# Fitting an antibody Fv to an HMA domain

The starting design is an antibody Fv that sits mainly on the helices of an HMA domain-containing protein from Pseudomonadota. All structures and binding effects described here are computed, and none is measured at the bench.

Target: MQLHIENMTCSGCVRTVTRAIQSVDPGATVNADPEHHTVEVGTSAPRAEIEAALAAAGYPAARETA

Starting design: VH: QVQLVQSGAEVKKPGSSVKVSCKASGGTYRFYVDSWVRQAPGQGLEYLGWIYLFADLAKYNEKFKGRVTITADKSTSTAYMELSSLRSEDTAVYYCARLELSDDDDDDLHFYWGQGTMVTVSS VL: DVVMTQSPLSLPVTLGQPASISCRSSQSLTEQSPFTNLYWFQQRPGQSPRRLIYKTSNRASGVPDRFSGSGSGTDFTLKISRVEAEDVGVYYCMQYLSFPYTFGQGTKLEIK

Numbering is sequential along each chain. Heavy Phe31 lies against target Thr16, Arg19 and Ala20, while heavy Val33, Tyr52 and Leu101 surround target Ser23. Heavy Ser102, Asp104 and Asp106 make backbone hydrogen bonds to target Arg19. Heavy Ala55 and Leu57 cover target Glu49, Ala52 and Ala53, and heavy Lys59 forms a salt bridge with that glutamate. Light Pro34 and Tyr96 rest on target Thr29 and Pro26, respectively.

Each design is made from the best so far, the incumbent.

## Heavy Phe54Trp and light Tyr101Pro

This pair, compared with the starting design, is predicted to reduce affinity and is dropped. Heavy Phe54 originally grazes target Ala56, and light Tyr101 grazes target Val24. The mutant has no reliable pose, so either the larger ring or proline's backbone constraint could be responsible.

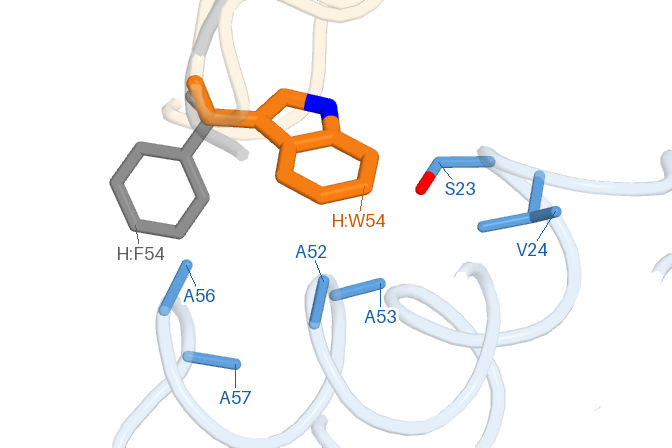
Heavy Phe54Trp near target Ala53, Ala56 and Ala57, with the old side chain gray, the new one orange and target residues blue. Here and below, any dashes link polar atoms that lie close in one sampled model; the text follows the consensus of the predictions, so the two can differ.

## Heavy Asp103Gly and light Ser33Met

The affinity forecast for these mutations is a steep decline from the incumbent, which stays. Heavy Asp103 only brushes target Arg15, as light Ser33 does target Gly27 and Thr29. Such faint contacts do not explain why the mutant cannot be placed with confidence, though glycine may loosen CDR-H3.

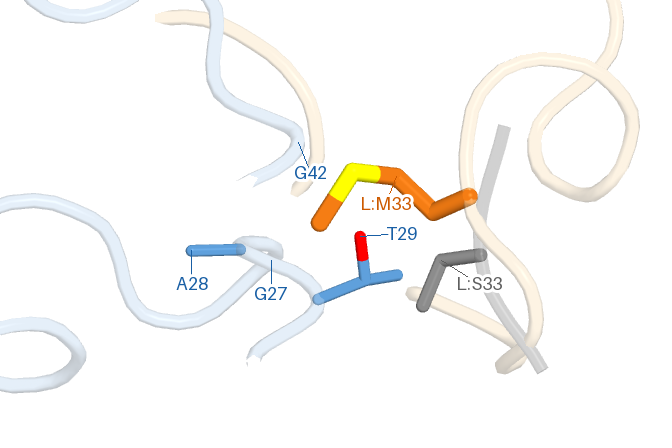
Light Ser33Met, overlaid on the earlier pose, near target Gly27 and Thr29.

## Heavy Val33Arg and heavy Leu99Glu

Here is what these mutations do: they raise predicted affinity, and both are carried forward. Where valine simply rests on target Ser23, arginine also reaches target Pro26 and hydrogen-bonds to the backbone of target Ser23 and Val24. Its guanidinium group plausibly suits the carbonyls exposed at this helix end. Heavy position 99 makes no steady target contact before or after, but an indirect contribution cannot be excluded.

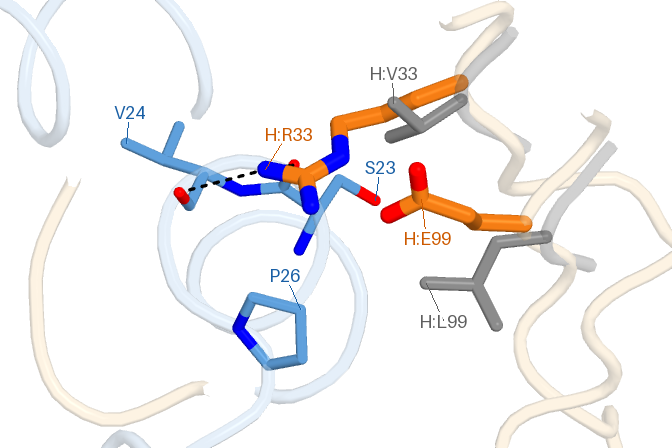
Heavy Val33Arg and Leu99Glu, with target Ser23, Val24 and Pro26.

## Heavy Asp103Tyr and light Asn37Gln

Carrying this pair, the Fv is expected to be a far weaker binder than the incumbent, and neither mutation is kept. The original residues merely skim the target, heavy Asp103 at target Arg15 and light Asn37 at target Gly27. No dependable pose emerges; losing a negative charge near the target's arginines is one possible cause.

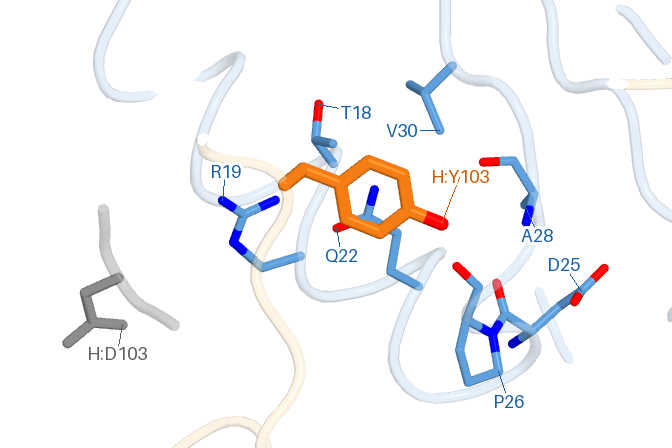
Heavy Asp103Tyr, overlaid on the earlier pose, with target Arg19, Gln22 and Pro26.

## Heavy Phe31Ile and heavy Leu109Phe

It seems from the prediction that this design binds far less strongly than the incumbent, so it is set aside. Heavy Phe31 covers target Arg19 and Ala20 beforehand, and heavy Leu109 meets target Pro26. The new arrangement is uncertain. Isoleucine may cover the helix less well than a flat ring, or the added phenylalanine may crowd the proline.

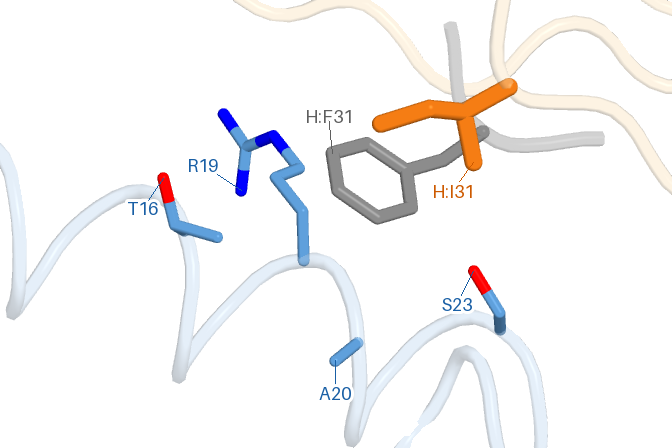
Heavy Phe31Ile, overlaid on the earlier pose, facing target Thr16, Arg19 and Ala20.

## Heavy Phe31Ile and heavy Asp103Trp

This combination, compared with the incumbent, is predicted to reduce affinity sharply and is discarded. It replaces both the ring on target Arg19 and Ala20 and the acid near target Arg15, leaving no credible pose. A second loss with heavy Ile31 suggests that the ring matters, although neither design isolates it.

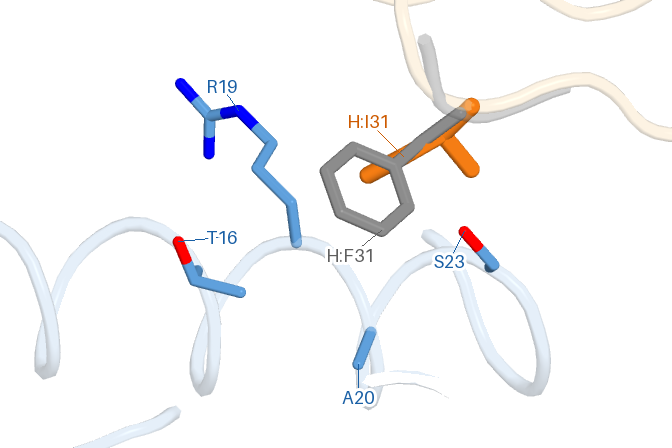
Heavy Phe31Ile, superimposed on the earlier pose, beside target Arg19, Ala20 and Ser23.

## Heavy Arg33Ser and heavy Phe54Glu

The computed verdict on this pair is a large decline in affinity, and the incumbent stands. No trustworthy placement shows the new contacts. Serine is probably too short to reproduce arginine's bonds to the backbone of target Ser23 and Val24. Glutamate, meanwhile, brings a charge where heavy Phe54 has settled against the nonpolar target residues Ala56 and Ala57.

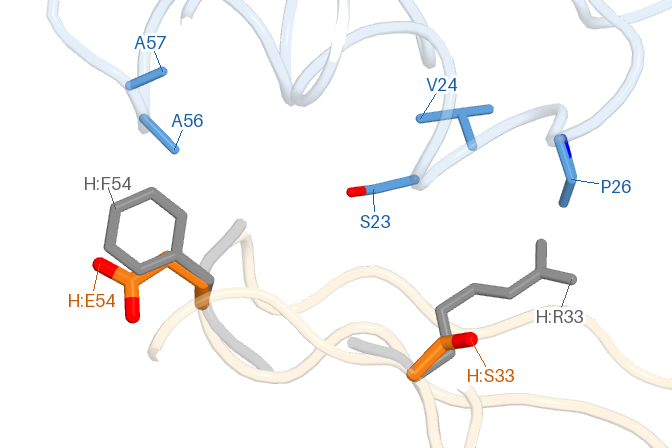
Heavy Arg33Ser and Phe54Glu, overlaid on the earlier pose, with target Ser23, Val24, Ala56 and Ala57.

## Heavy Phe31Asp and heavy Ala55Met

What these mutations do is lower predicted affinity greatly, and both are rejected. The mutant's position is unresolved. Aspartate presumably cannot supply the broad surface that heavy Phe31 lays on target Arg19 and Ala20. Methionine may also be too long for the spot where heavy Ala55 meets target Ala53, since facing alanines leave little room.

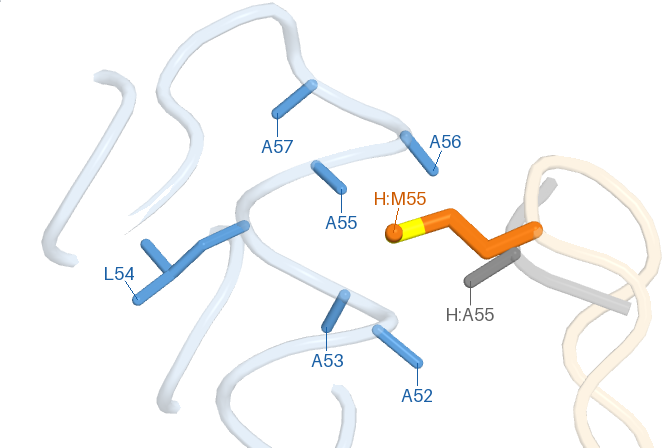
Heavy Ala55Met, overlaid on the earlier pose, against target Ala52, Ala53 and Ala56.

## Heavy Phe54Leu and light Gln32Asn

With these mutations, the Fv is expected to be a stronger binder than the incumbent, which it replaces. Leucine gives up the ring's packing on target Ala56 and Ala57 and only grazes the former. Light residue 32 leaves target Thr43 for glancing contact with target Gly27 and Thr29. Heavy Phe31, however, gains target Thr16 and Ala57. The smaller side chains may let the Fv seat better, though neither can be credited alone.

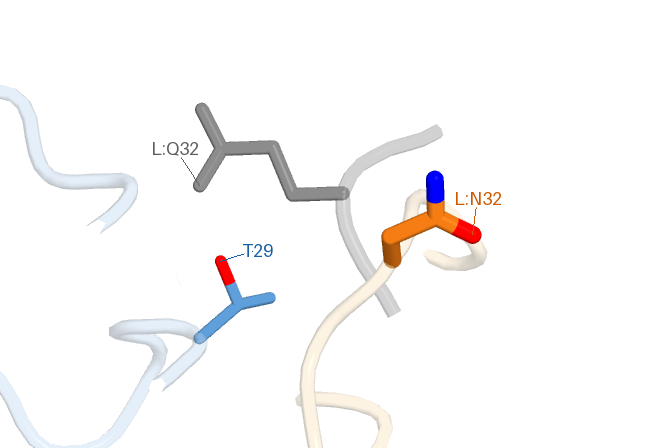
Light Gln32Asn near target Thr29, with the old binder overlaid on the new pose.

## Heavy Asp104Ile and light Pro34Leu

As modelled, this design appears to bind less strongly than the incumbent and is not retained. Heavy Asp104 makes a backbone hydrogen bond to target Arg19, whereas isoleucine only brushes target Arg15. Light residue 34 trades one faint contact, with target Gln22, for another, with target Thr29. The lost bond suggests that changing a side chain can disturb how the loop presents its backbone.

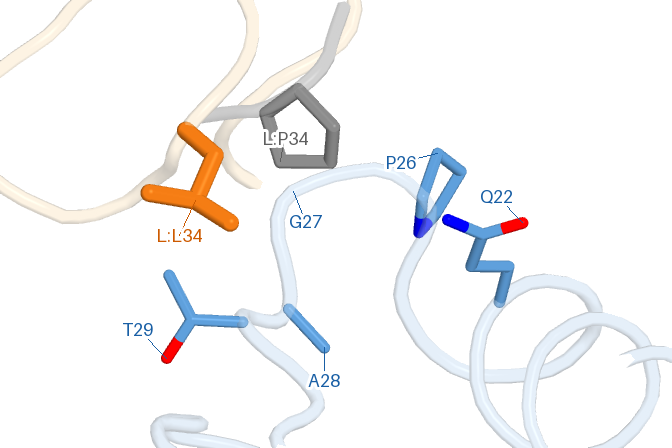
Light Pro34Leu near target Gln22, Pro26 and Thr29.

## Heavy Arg33Thr and heavy Tyr52Phe

Relative to the incumbent, this pair is predicted to reduce affinity and goes no further. Threonine touches target Ser23 but lacks arginine's hydrogen bond to that residue's backbone and its reach to target Pro26. Phenylalanine extends tyrosine's packing from target Ser23 to Val24 and Ala53 as well. The wider nonpolar contact apparently does not make up for the arginine.

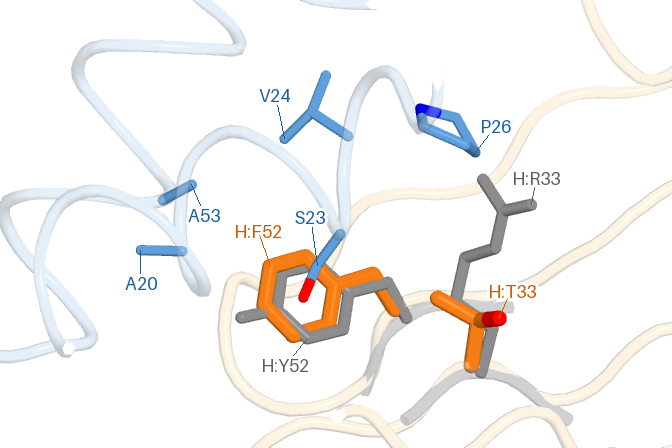
Heavy Tyr52Phe and Arg33Thr around target Ser23, Val24, Pro26 and Ala53.

## Heavy Arg33Gln and light Phe35Tyr

The predicted affinity of this design marks a severe decline, leaving the incumbent in place. Beforehand, heavy Arg33 engages target Ser23 and Pro26, and light Phe35 leans on target Gln22; afterward, no pose is convincing. Glutamine can donate hydrogen bonds but may lack the necessary reach or charge. The tyrosine's part is unknown.

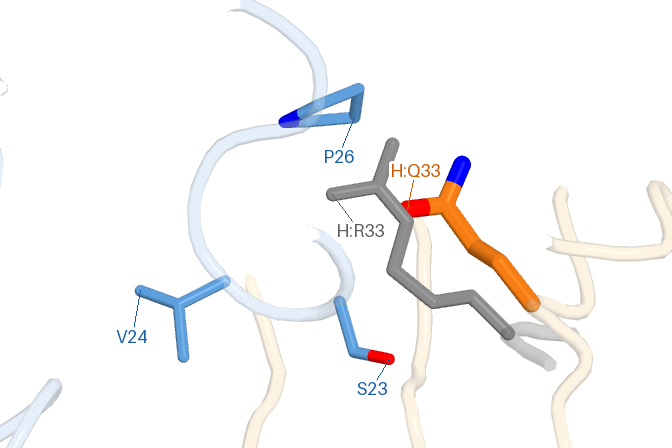
Heavy Arg33Gln, overlaid on the earlier pose, near target Ser23, Val24 and Pro26.

## Heavy Tyr52His and heavy Asp103Trp

Here the effect is to lower computed affinity, and neither mutation is adopted. Histidine stays against target Ser23 and adds a hydrogen bond to it. Tryptophan keeps the backbone bond that heavy Asp103 now makes to target Arg15, and lies against target Arg15 and Arg19. Heavy Leu54 also gains packing on target Ala56. Yet heavy Arg33 loses its bond to the target Ser23 backbone. That loss, or the missing negative charge, may outweigh the additions.

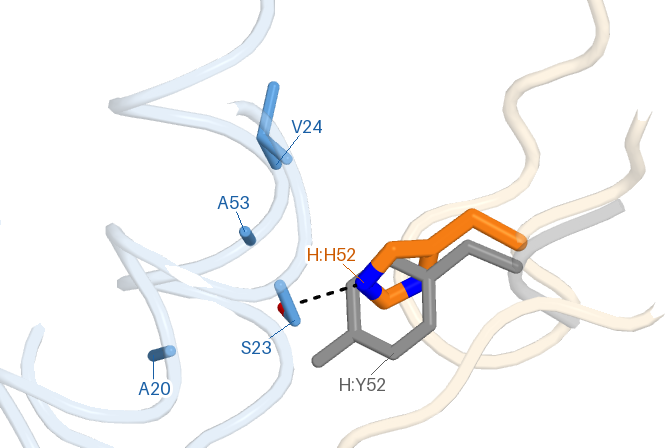
Heavy Tyr52His beside target Ala20, Ser23, Val24 and Ala53.

## Heavy Tyr52Phe and light Phe35Ile

Bearing this pair, the Fv is predicted to be a stronger binder and becomes the incumbent. Heavy Phe52 keeps contact with target Ser23 and adds target Ala53, while heavy Leu54 closes onto target Ala56. Light Ile35 gives up the contact with target Gln22 and finds no lasting substitute. Removing the hydroxyl plausibly suits this alanine-rich surface when heavy Arg33 is retained, although the light mutation may contribute too.

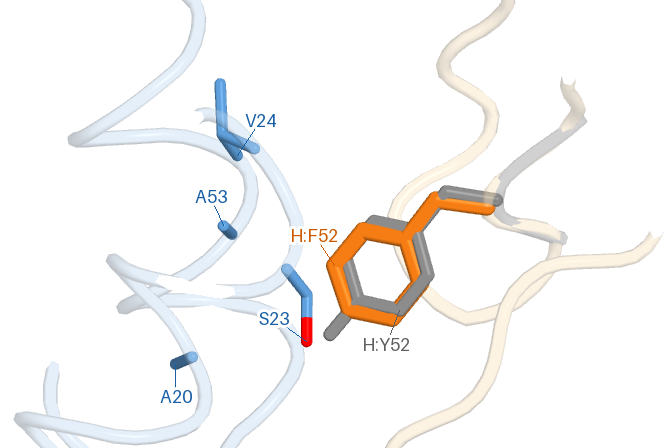
Heavy Tyr52Phe among target Ala20, Ser23, Val24 and Ala53.

## Heavy Leu57Arg and light Leu97Phe

It seems, by computation, that this design binds far less strongly than the incumbent, which is kept. Arginine preserves leucine's packing on target Glu49 and adds a salt bridge to it. Light residue 97 loses marginal contacts with target Asp25 and Gly27. These changes do not explain so large a loss, though exposed salt bridges often yield little once the cost of shedding water is paid.

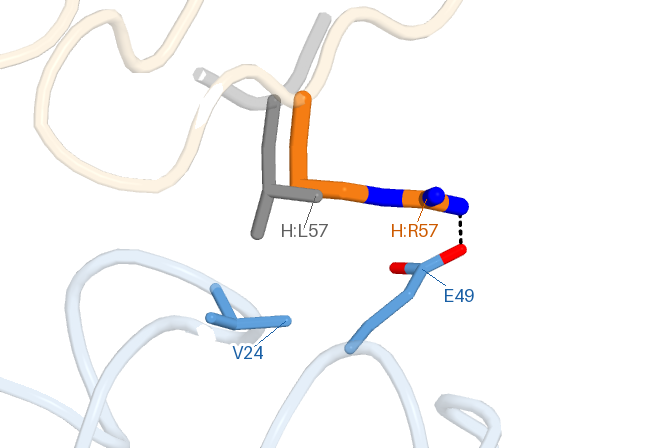
Heavy Leu57Arg with target Val24 and Glu49.

## The resulting design

The best design overall carries heavy Val33Arg, Tyr52Phe, Phe54Leu and Leu99Glu, with light Gln32Asn and Phe35Ile. It is predicted to bind far better than the starting design, and its interface is modelled with confidence.

Final design: VH: QVQLVQSGAEVKKPGSSVKVSCKASGGTYRFYRDSWVRQAPGQGLEYLGWIFLLADLAKYNEKFKGRVTITADKSTSTAYMELSSLRSEDTAVYYCAREELSDDDDDDLHFYWGQGTMVTVSS VL: DVVMTQSPLSLPVTLGQPASISCRSSQSLTENSPITNLYWFQQRPGQSPRRLIYKTSNRASGVPDRFSGSGSGTDFTLKISRVEAEDVGVYYCMQYLSFPYTFGQGTKLEIK

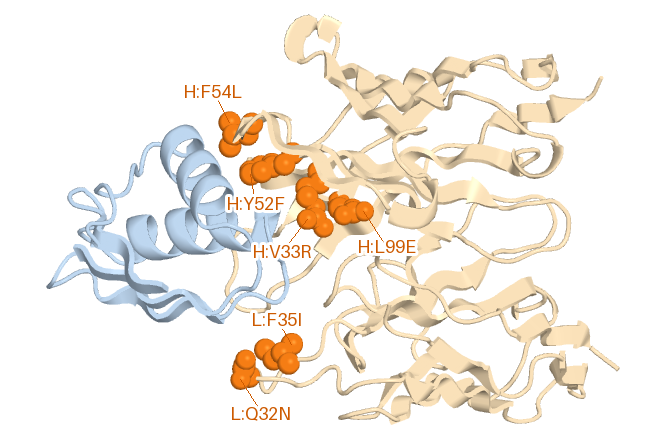
The final complex, with the target pale blue, the binder pale orange and side chains that differ from the start as orange spheres.

## What this target wants

The predictions favor nonpolar coverage of the target's helices, supplied by the heavy chain. Heavy Phe31 spans target Thr16, Arg19, Ala20 and Ala57, and heavy Phe52 bridges target Ser23 and Ala53. Aliphatic residues fill in around them: heavy Leu54, Ala55 and Leu57 meet target Ala56, Ala53 and Glu49, respectively, and heavy Leu101 lies along target Arg19, Gln22 and Ser23. Light Tyr96 adds a ring against target Pro26.

They also favor long hydrogen-bond donors at the helix ends, where heavy Arg33 and Arg30 reach the backbone of target Ser23 and Ala57. An acidic CDR-H3 complements target Arg15 and Arg19, through backbone bonds from heavy residues 102 to 104 and salt bridges from heavy Asp105 and Asp107.

The predictions disfavor designs that replace heavy Phe31, Arg33, Asp103 or Asp104, or that add bulk or charge at heavy positions 54, 55 and 57. Because the mutations come in pairs, each single-site preference remains an inference. An added hydrogen bond or salt bridge does not by itself ensure better predicted binding.